The site to be covered on Ada, the adaptive response regulatory protein of Enterobacteriaceae, poses a mixed chemical problem. A phenylalanine and several alanines offer a modest nonpolar surface, while lysines, an arginine and exposed backbone beside them need polar partners to replace the water that a binder displaces. All structures and binding effects here are computed, and none of these binders has been made or assayed.

Target sequence: MAGLALPPCSTGMTPKAWQQSWRARRLRDALTKGETVTQAILNAGFPDSGSYYRKADETLGMTAKQFRKGGDNLPVRYALADCALGRCLVAESERGICAILLGDDDAGLIASLHELFPAAQDEPADRPFQQRVRQVIASINARDMPLSLPLDIQGTAFQQQVWQALRTIPCGEIVSYQQIASAIGKPKAVRAVASACGANKLAIVIPCHRVVRGDGALSGYRWVVARKAQLLQREARHEDK

Starting minibinder, 79 residues: MEELLRELIEIGEEIIARGGKATSYEKNEMLNLLAELEQEAEENEEQYDRAHDFWEAYKRTGDAANLRRMIAIYREVLA

This is the structural model for those sequences.
Amino acid sequence: MAGLALPPCSTGMTPKAWQQSWRARRLRDALTKGETVTQAILNAGFPDSGSYYRKADETLGMTAKQFRKGGDNLPVRYALADCALGRCLVAESERGICAILLGDDDAGLIASLHELFPAAQDEPADRPFQQRVRQVIASINARDMPLSLPLDIQGTAFQQQVWQALRTIPCGEIVSYQQIASAIGKPKAVRAVASACGANKLAIVIPCHRVVRGDGALSGYRWVVARKAQLLQREARHEDK
Amino acid sequence: MEELLRELIEIGEEIIARGGKATSYEKNEMLNLLAELEQEAEENEEQYDRAHDFWEAYKRTGDAANLRRMIAIYREVLA
Repeated sequence: MAGLALPPCSTGMTPKAWQQSWRARRLRDALTKGETVTQAILNAGFPDSGSYYRKADETLGMTAKQFRKGGDNLPVRYALADCALGRCLVAESERGICAILLGDDDAGLIASLHELFPAAQDEPADRPFQQRVRQVIASINARDMPLSLPLDIQGTAFQQQVWQALRTIPCGEIVSYQQIASAIGKPKAVRAVASACGANKLAIVIPCHRVVRGDGALSGYRWVVARKAQLLQREARHEDK
Repeated sequence: MEELLRELIEIGEEIIARGGKATSYEKNEMLNLLAELEQEAEENEEQYDRAHDFWEAYKRTGDAANLRRMIAIYREVLA
């Protein structure tokens, strides 16, 4: 429990983070109403002296064009495979692995992928991707084998803060939702932290299974509480001394 | 605080107006606003917890009645 040494989240709900959140909402509103990307950036009050589009993309967590179409327009490849935890869907974008989903049937997994990325355009799997899928499966099957592939972690600024904090939890350790909330500088936002954990698109690699209630209860896991228990037992057993 | 509640209401109402199915971007925006509300709230915490319960129930069931109940709580706070 005391082994979680997360960096301070200076960009949480500080005065700067609050102002940037307000600008993000104004930018989204302007784009939804059909303003040009340049006009929306200026009207939201961004202090841009360099690259307008890069700052807007960072604020939205996606390109402005993708936002107007309801999500990421980048092509995705996916494949389905067996793993130690059941059926697994692995998906990638041009930036890296963007989904690792666990489930019991392929149709449900494919439906989940399209719900997460409603504007994604499916592309056929190719041989290099199939090799990356094998690496992902090997990492899932191992007790503690970090995945060395690039990741494309898409989400809001708050989700990113939570998921970054999760990634620092060592194998074999368990933390509470409250500890994550405190580590990101938002100690009152415990329910939102739990919701962000449930929004995790990258099973195992973003280790939301290592977060539990303060009383130790396994209250939820996007891919079923039984899998969370299995993962925790596997991680504890290997490092048990 | 009033602006956060109005935004939460607006998004909820837009979802209902479109037939009650939230997009993934609306769900992400709701999460962001709920995180801000949780962090900033100094009063009405029990009402906000109940509203959050309705949001979670909506996500689990797809039943827009939960969105209406969530919105009603926020409107009661604004009144």

At the outset, the binder's second helix lays Leu31 and Ala35 against Ada's Phe158, while its Glu38 and Gln39 reach the target stretch from Lys186 to Ala192. From the third helix, Asp49 and Asp53 form salt bridges with Ada's Arg191. Every substitution is made in the binder, and each trial is compared with the incumbent, the best design up to that point.

Trial 1 combines p.Glu7Tyr and p.His52Gln, and predicted affinity is essentially unchanged. In the first helix, Glu7 has no lasting contact, whereas Tyr7 rests against Ada's Trp22 and Arg25 and hydrogen-bonds to the latter's backbone. Gln52 lies against target Arg191, as histidine does. The pose shifts and binder Glu38 picks up contacts with target Lys188 and the Val190 backbone, yet these additions bring no net benefit. The starting design remains the incumbent.

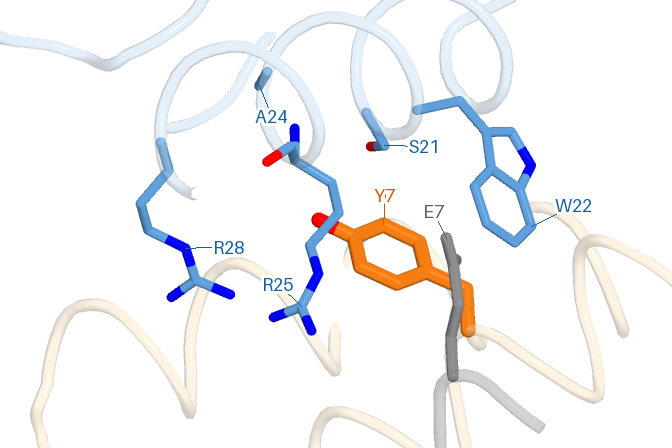
The p.Glu7Tyr substitution near target Trp22 and Arg25, with the old side chain gray, the new one orange and target residues blue. These views use one predicted model apiece and draw its polar contacts as dashes; the description keeps to bonds found in a majority of the models.

Trial 2 makes p.Asn28Asp, and the modelled interaction gets much stronger. On the second helix, Asn28 sits against Ada's Thr156 and Gln159 and hydrogen-bonds to Gln159; aspartate keeps only the hydrogen bond. A carboxylate may be a better acceptor for the glutamine amide, and target Lys201 nearby could favor negative charge, although no salt bridge appears. Binder Glu38 gains the same contacts as in trial 1, so these alone are unlikely to explain the gain. Asp28 is carried forward.

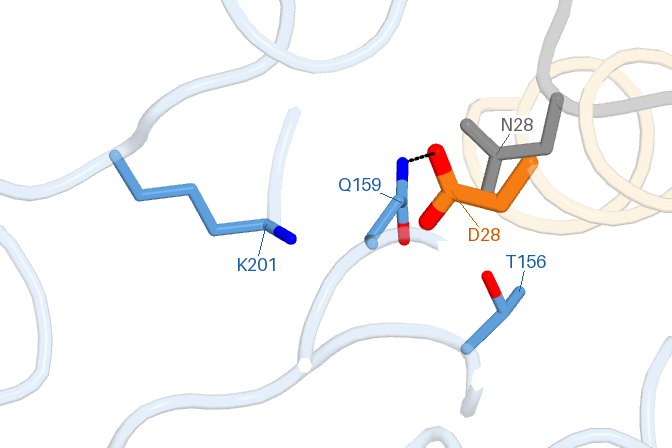
The p.Asn28Asp substitution with target Thr156, Gln159 and Lys201.

Trial 3 pairs p.Ile11Glu with p.Gln39Tyr, with a strongly negative predicted effect. The variant cannot be placed reliably on Ada. In the incumbent, Ile11 makes no persistent target contact, while Gln39 lies along target Lys186 and hydrogen-bonds to the Lys188 backbone. A bulky ring might not fit that loop, or a charge replacing isoleucine might unsettle the binder's own fold. The two possibilities cannot be separated, and neither substitution is kept.

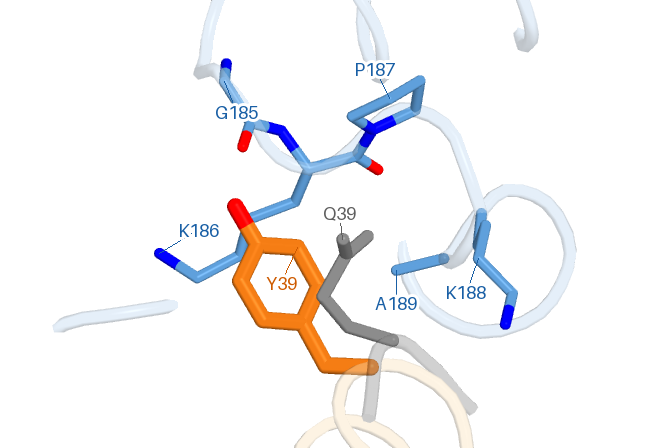
The p.Gln39Tyr substitution, overlaid on the incumbent's pose, beside target Lys186, Pro187 and Lys188.

With p.Ser24Phe in trial 4, predicted affinity decreases sharply. Ser24, on the second helix, hydrogen-bonds to the backbone of Ada's Leu116, and the variant has no dependable binding arrangement. Phenylalanine removes the hydroxyl and probably needs more room than this spot allows. Serine stays.

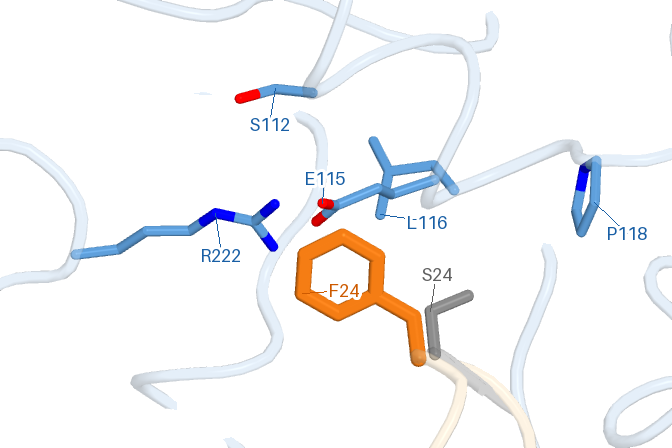
The p.Ser24Phe substitution near target Glu115, Leu116 and Pro118.

Trial 5 tries p.Asp28Arg, and the modelled interaction gets much weaker. The incumbent's aspartate hydrogen-bonds to target Gln159, but with arginine no convincing complex emerges. Across the three residues tried, the short acid ranks above the neutral amide and the long base fares badly. That fits a preference for negative charge near Ada's Lys201, though size may also matter. Asp28 is retained.

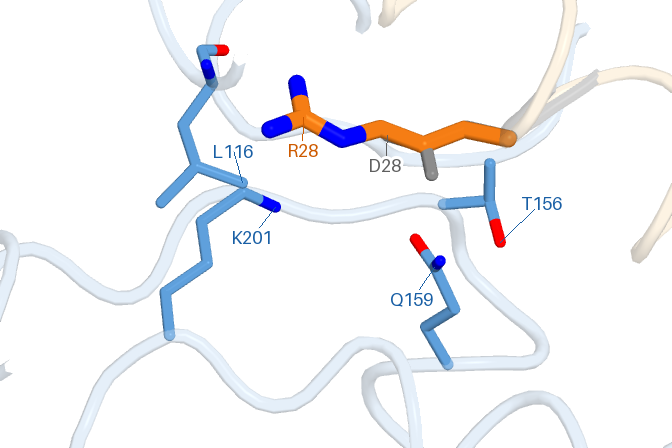
The p.Asp28Arg substitution, superimposed on the incumbent's pose, with target Thr156, Gln159 and Lys201.

In trial 6, p.Ala41Gly has a negative predicted effect. Ala41, in the loop between the second and third helices, uses its backbone to hydrogen-bond to Ada's Lys188. With glycine the pose moves, and both this bond and the salt bridge from binder Glu45 to Lys188 disappear. Glycine has the same backbone groups, so greater loop flexibility is a plausible cause. Alanine is kept.

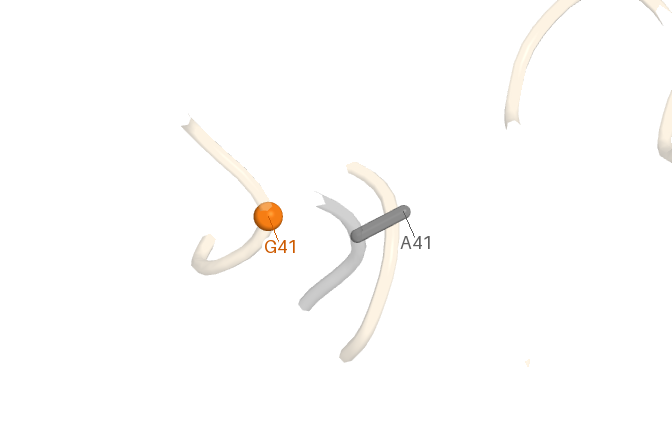
The p.Ala41Gly substitution, with no target residue near enough to be drawn.

Trial 7 shortens a side chain with p.Gln39Asn, and predicted affinity decreases. Asparagine preserves both the contact with target Lys186 and the hydrogen bond to the Lys188 backbone. However, the binder shifts: its Tyr25 settles against Ada's Arg68, while its Glu38 loses contact with Lys188 and its hydrogen bonds to the Val190 and Arg191 backbone. The shorter amide may keep its own partners only by pulling its neighbor out of position. Gln39 remains.

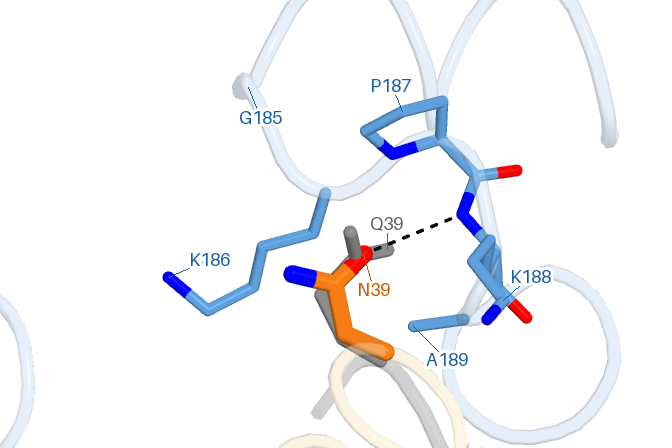
The p.Gln39Asn substitution alongside target Lys186, Lys188 and Ala189.

Trial 8 brings together p.Asn32Arg and p.Glu56Asp, and the modelled interaction gets stronger. Asn32 only grazes Ada's Thr156 and Phe158, and Arg32 only grazes Phe158. On the third helix, Glu56 hydrogen-bonds to target Ser195, whereas Asp56 forms a salt bridge with Arg191, joining binder Asp49 and Asp53. As the pose adjusts, binder Glu38 trades its contacts with target Lys188 and Val190 for added contact with Ala192. The new salt bridge is an attractive explanation, but neither substitution is tested alone. Both enter the incumbent.

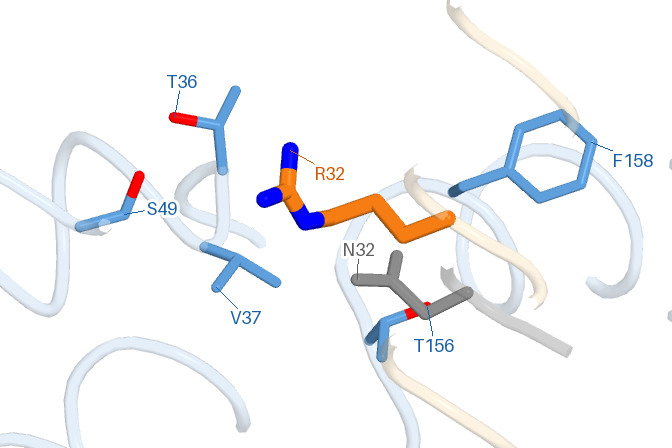
The p.Asn32Arg substitution near target Thr156 and Phe158.

For p.Tyr25Lys with p.Glu26Gln in trial 9, the predicted effect is strongly negative. No trustworthy pose is obtained, even though Tyr25 merely brushes Ada's Arg68 in the incumbent and Glu26 has no regular partner. Together the substitutions make this part of the second helix more positive, which could be unfavorable near target Lys65 and Arg68. The sparse contacts do not settle the cause, and the pair is dropped.

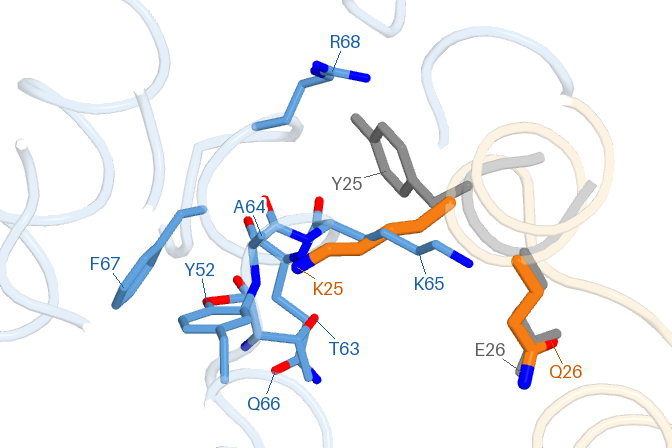
The p.Tyr25Lys and p.Glu26Gln substitutions, placed on the incumbent's pose, near target Lys65, Gln66 and Arg68.

Trial 10 introduces p.Ala35Glu, and predicted affinity decreases steeply. Ala35 sits against Ada's Phe158, and the glutamate variant finds no reliable placement. The surroundings, including target Ile184, Ala189 and Val193, are nonpolar, so a larger, charged side chain would probably be both crowded and poorly solvated. Ala35 stays.

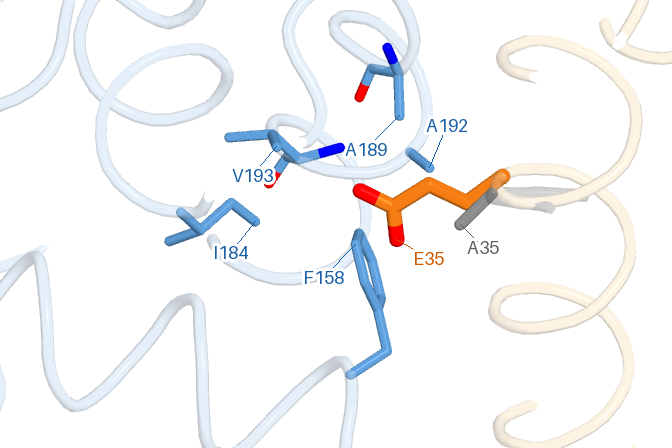
The p.Ala35Glu substitution, set on the incumbent's pose, among target Phe158, Ile184, Ala189 and Val193.

After p.Glu38Asn in trial 11, the modelled interaction gets far weaker. Glu38 nestles against Ada's Ala189, Arg191 and Ala192 and hydrogen-bonds to the backbone of the latter two. Asparagine only skims Lys188 and Ala189, and a new contact between binder Tyr25 and target Met62 in the shifted pose does not compensate. Backbone NH groups at the start of a helix make good partners for a carboxylate, and asparagine likely lacks both the reach and the charge to use them. Glutamate is retained.

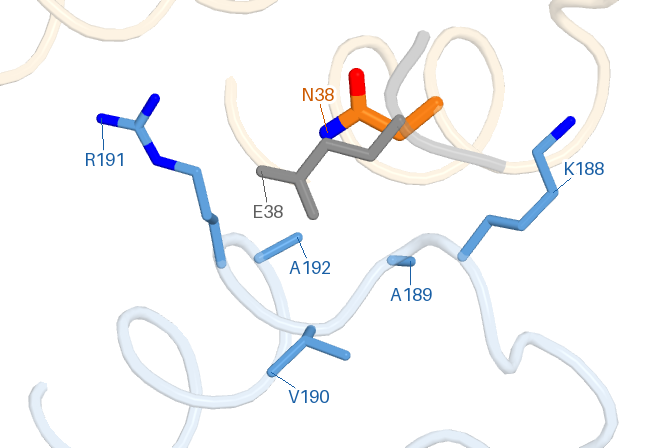
The p.Glu38Asn substitution facing the target stretch from Lys188 to Ala192.

Trial 12 tests p.His52Phe, and the predicted effect is positive. His52 contacts only Ada's Arg191, while phenylalanine covers Ala192 as well. Binder Glu38 gives up its packing against Ala192 but regains target Lys188 and the Val190 backbone. A larger nonpolar ring plausibly shields this surface better, consistent with the absence of a gain from polar Gln52 in the paired trial 1. Phe52 joins the incumbent.

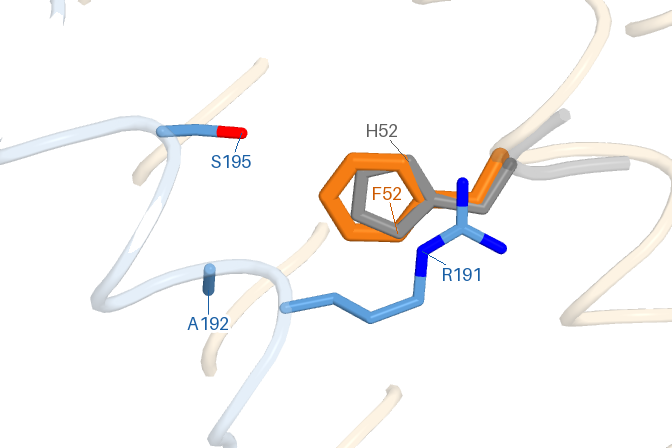
The p.His52Phe substitution with target Arg191, Ala192 and Ser195.

Trial 13 makes p.Tyr25Gln, and the predicted effect is about neutral. Tyrosine has glancing contacts with Ada's Met62 and Pro118, and glutamine, in a shifted pose, with Pro118 alone. The ring seems dispensable, which suggests that its loss is not the main problem in trial 9. The incumbent keeps Tyr25.

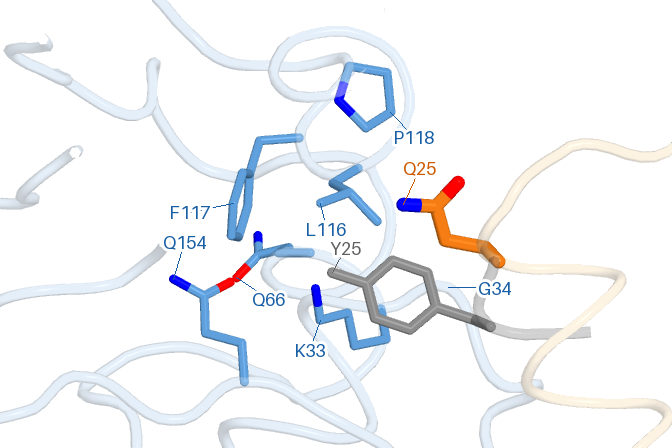
The p.Tyr25Gln substitution near target Leu116, Phe117 and Pro118.

Trial 14 reverses a charge with p.Glu45Lys, and predicted affinity holds roughly steady. The salt bridge from this third-helix position to Ada's Lys188 vanishes, as does the backbone hydrogen bond from binder Ala41 to the same lysine. Exposed interactions like these may gain little over contact with water. The same two are lost in trial 6, so the decline there may owe more to glycine itself. The substitution is not adopted.

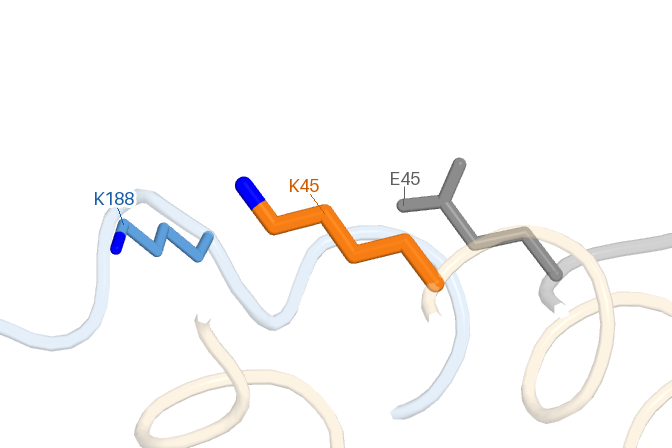
The p.Glu45Lys substitution and target Lys188.

In trial 15, p.Glu29Lys makes the modelled interaction weaker. Glu29, on the second helix, lightly touches Ada's Glu58, Gly61 and Thr156, and after the pose shifts lysine grazes only Thr156. These contacts do not explain the result, since the nearby target acids might be expected to welcome a positive charge. Glu29 stays.

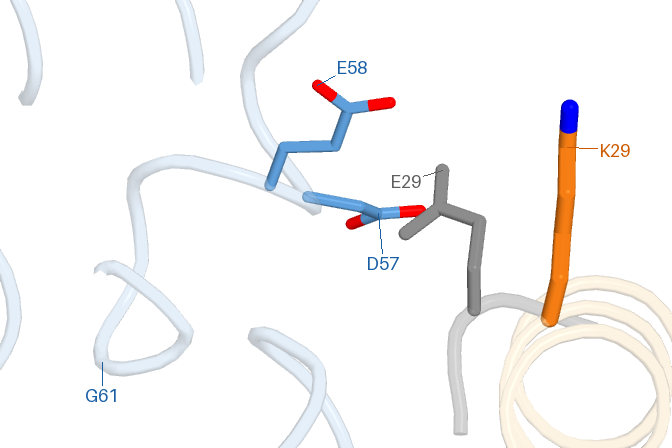
The p.Glu29Lys substitution near target Asp57, Glu58 and Gly61.

The best design overall is the one from trial 12, carrying p.Asn28Asp, p.Asn32Arg, p.His52Phe and p.Glu56Asp. Its interface is modelled with confidence, and its predicted affinity is far above that of the start.

Final sequence: MEELLRELIEIGEEIIARGGKATSYEKDEMLRLLAELEQEAEENEEQYDRAFDFWDAYKRTGDAANLRRMIAIYREVLA

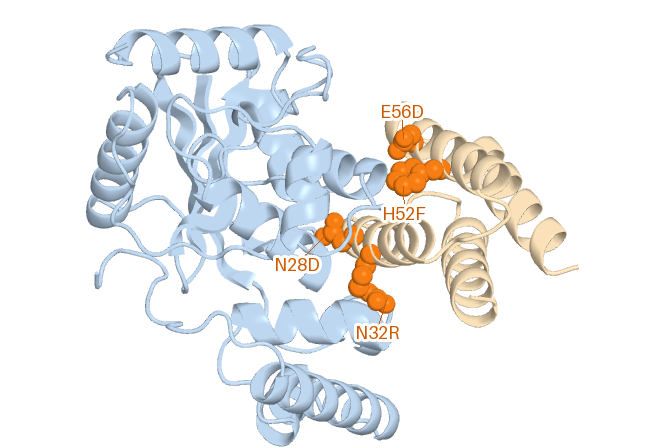
The whole final complex, with the target pale blue, the binder pale orange and the side chains that differ from the start as orange spheres.

Against Ada, the predictions favor a nonpolar center held between polar anchors. Binder position 35 suits a small nonpolar residue against target Phe158, beside Leu31, which covers Phe158, Ala192, Ser195 and Ala196 but is never varied. Position 28 prefers aspartate facing target Gln159. Glutamate at 38 and glutamine at 39 appear to supply the reach needed for the target backbone from Lys188 to Ala192. Ada's Arg191 is best served by phenylalanine at binder position 52 and is ringed by aspartates at 49, 53 and 56, although the first two are never varied and the third is tested only with Arg32.

Positions 25 and 45 show some latitude. The predictions argue against a bulky ring at 24, positive charge at 28 or 29, a large charged residue at 35, shorter side chains at 38 or 39, and glycine at 41.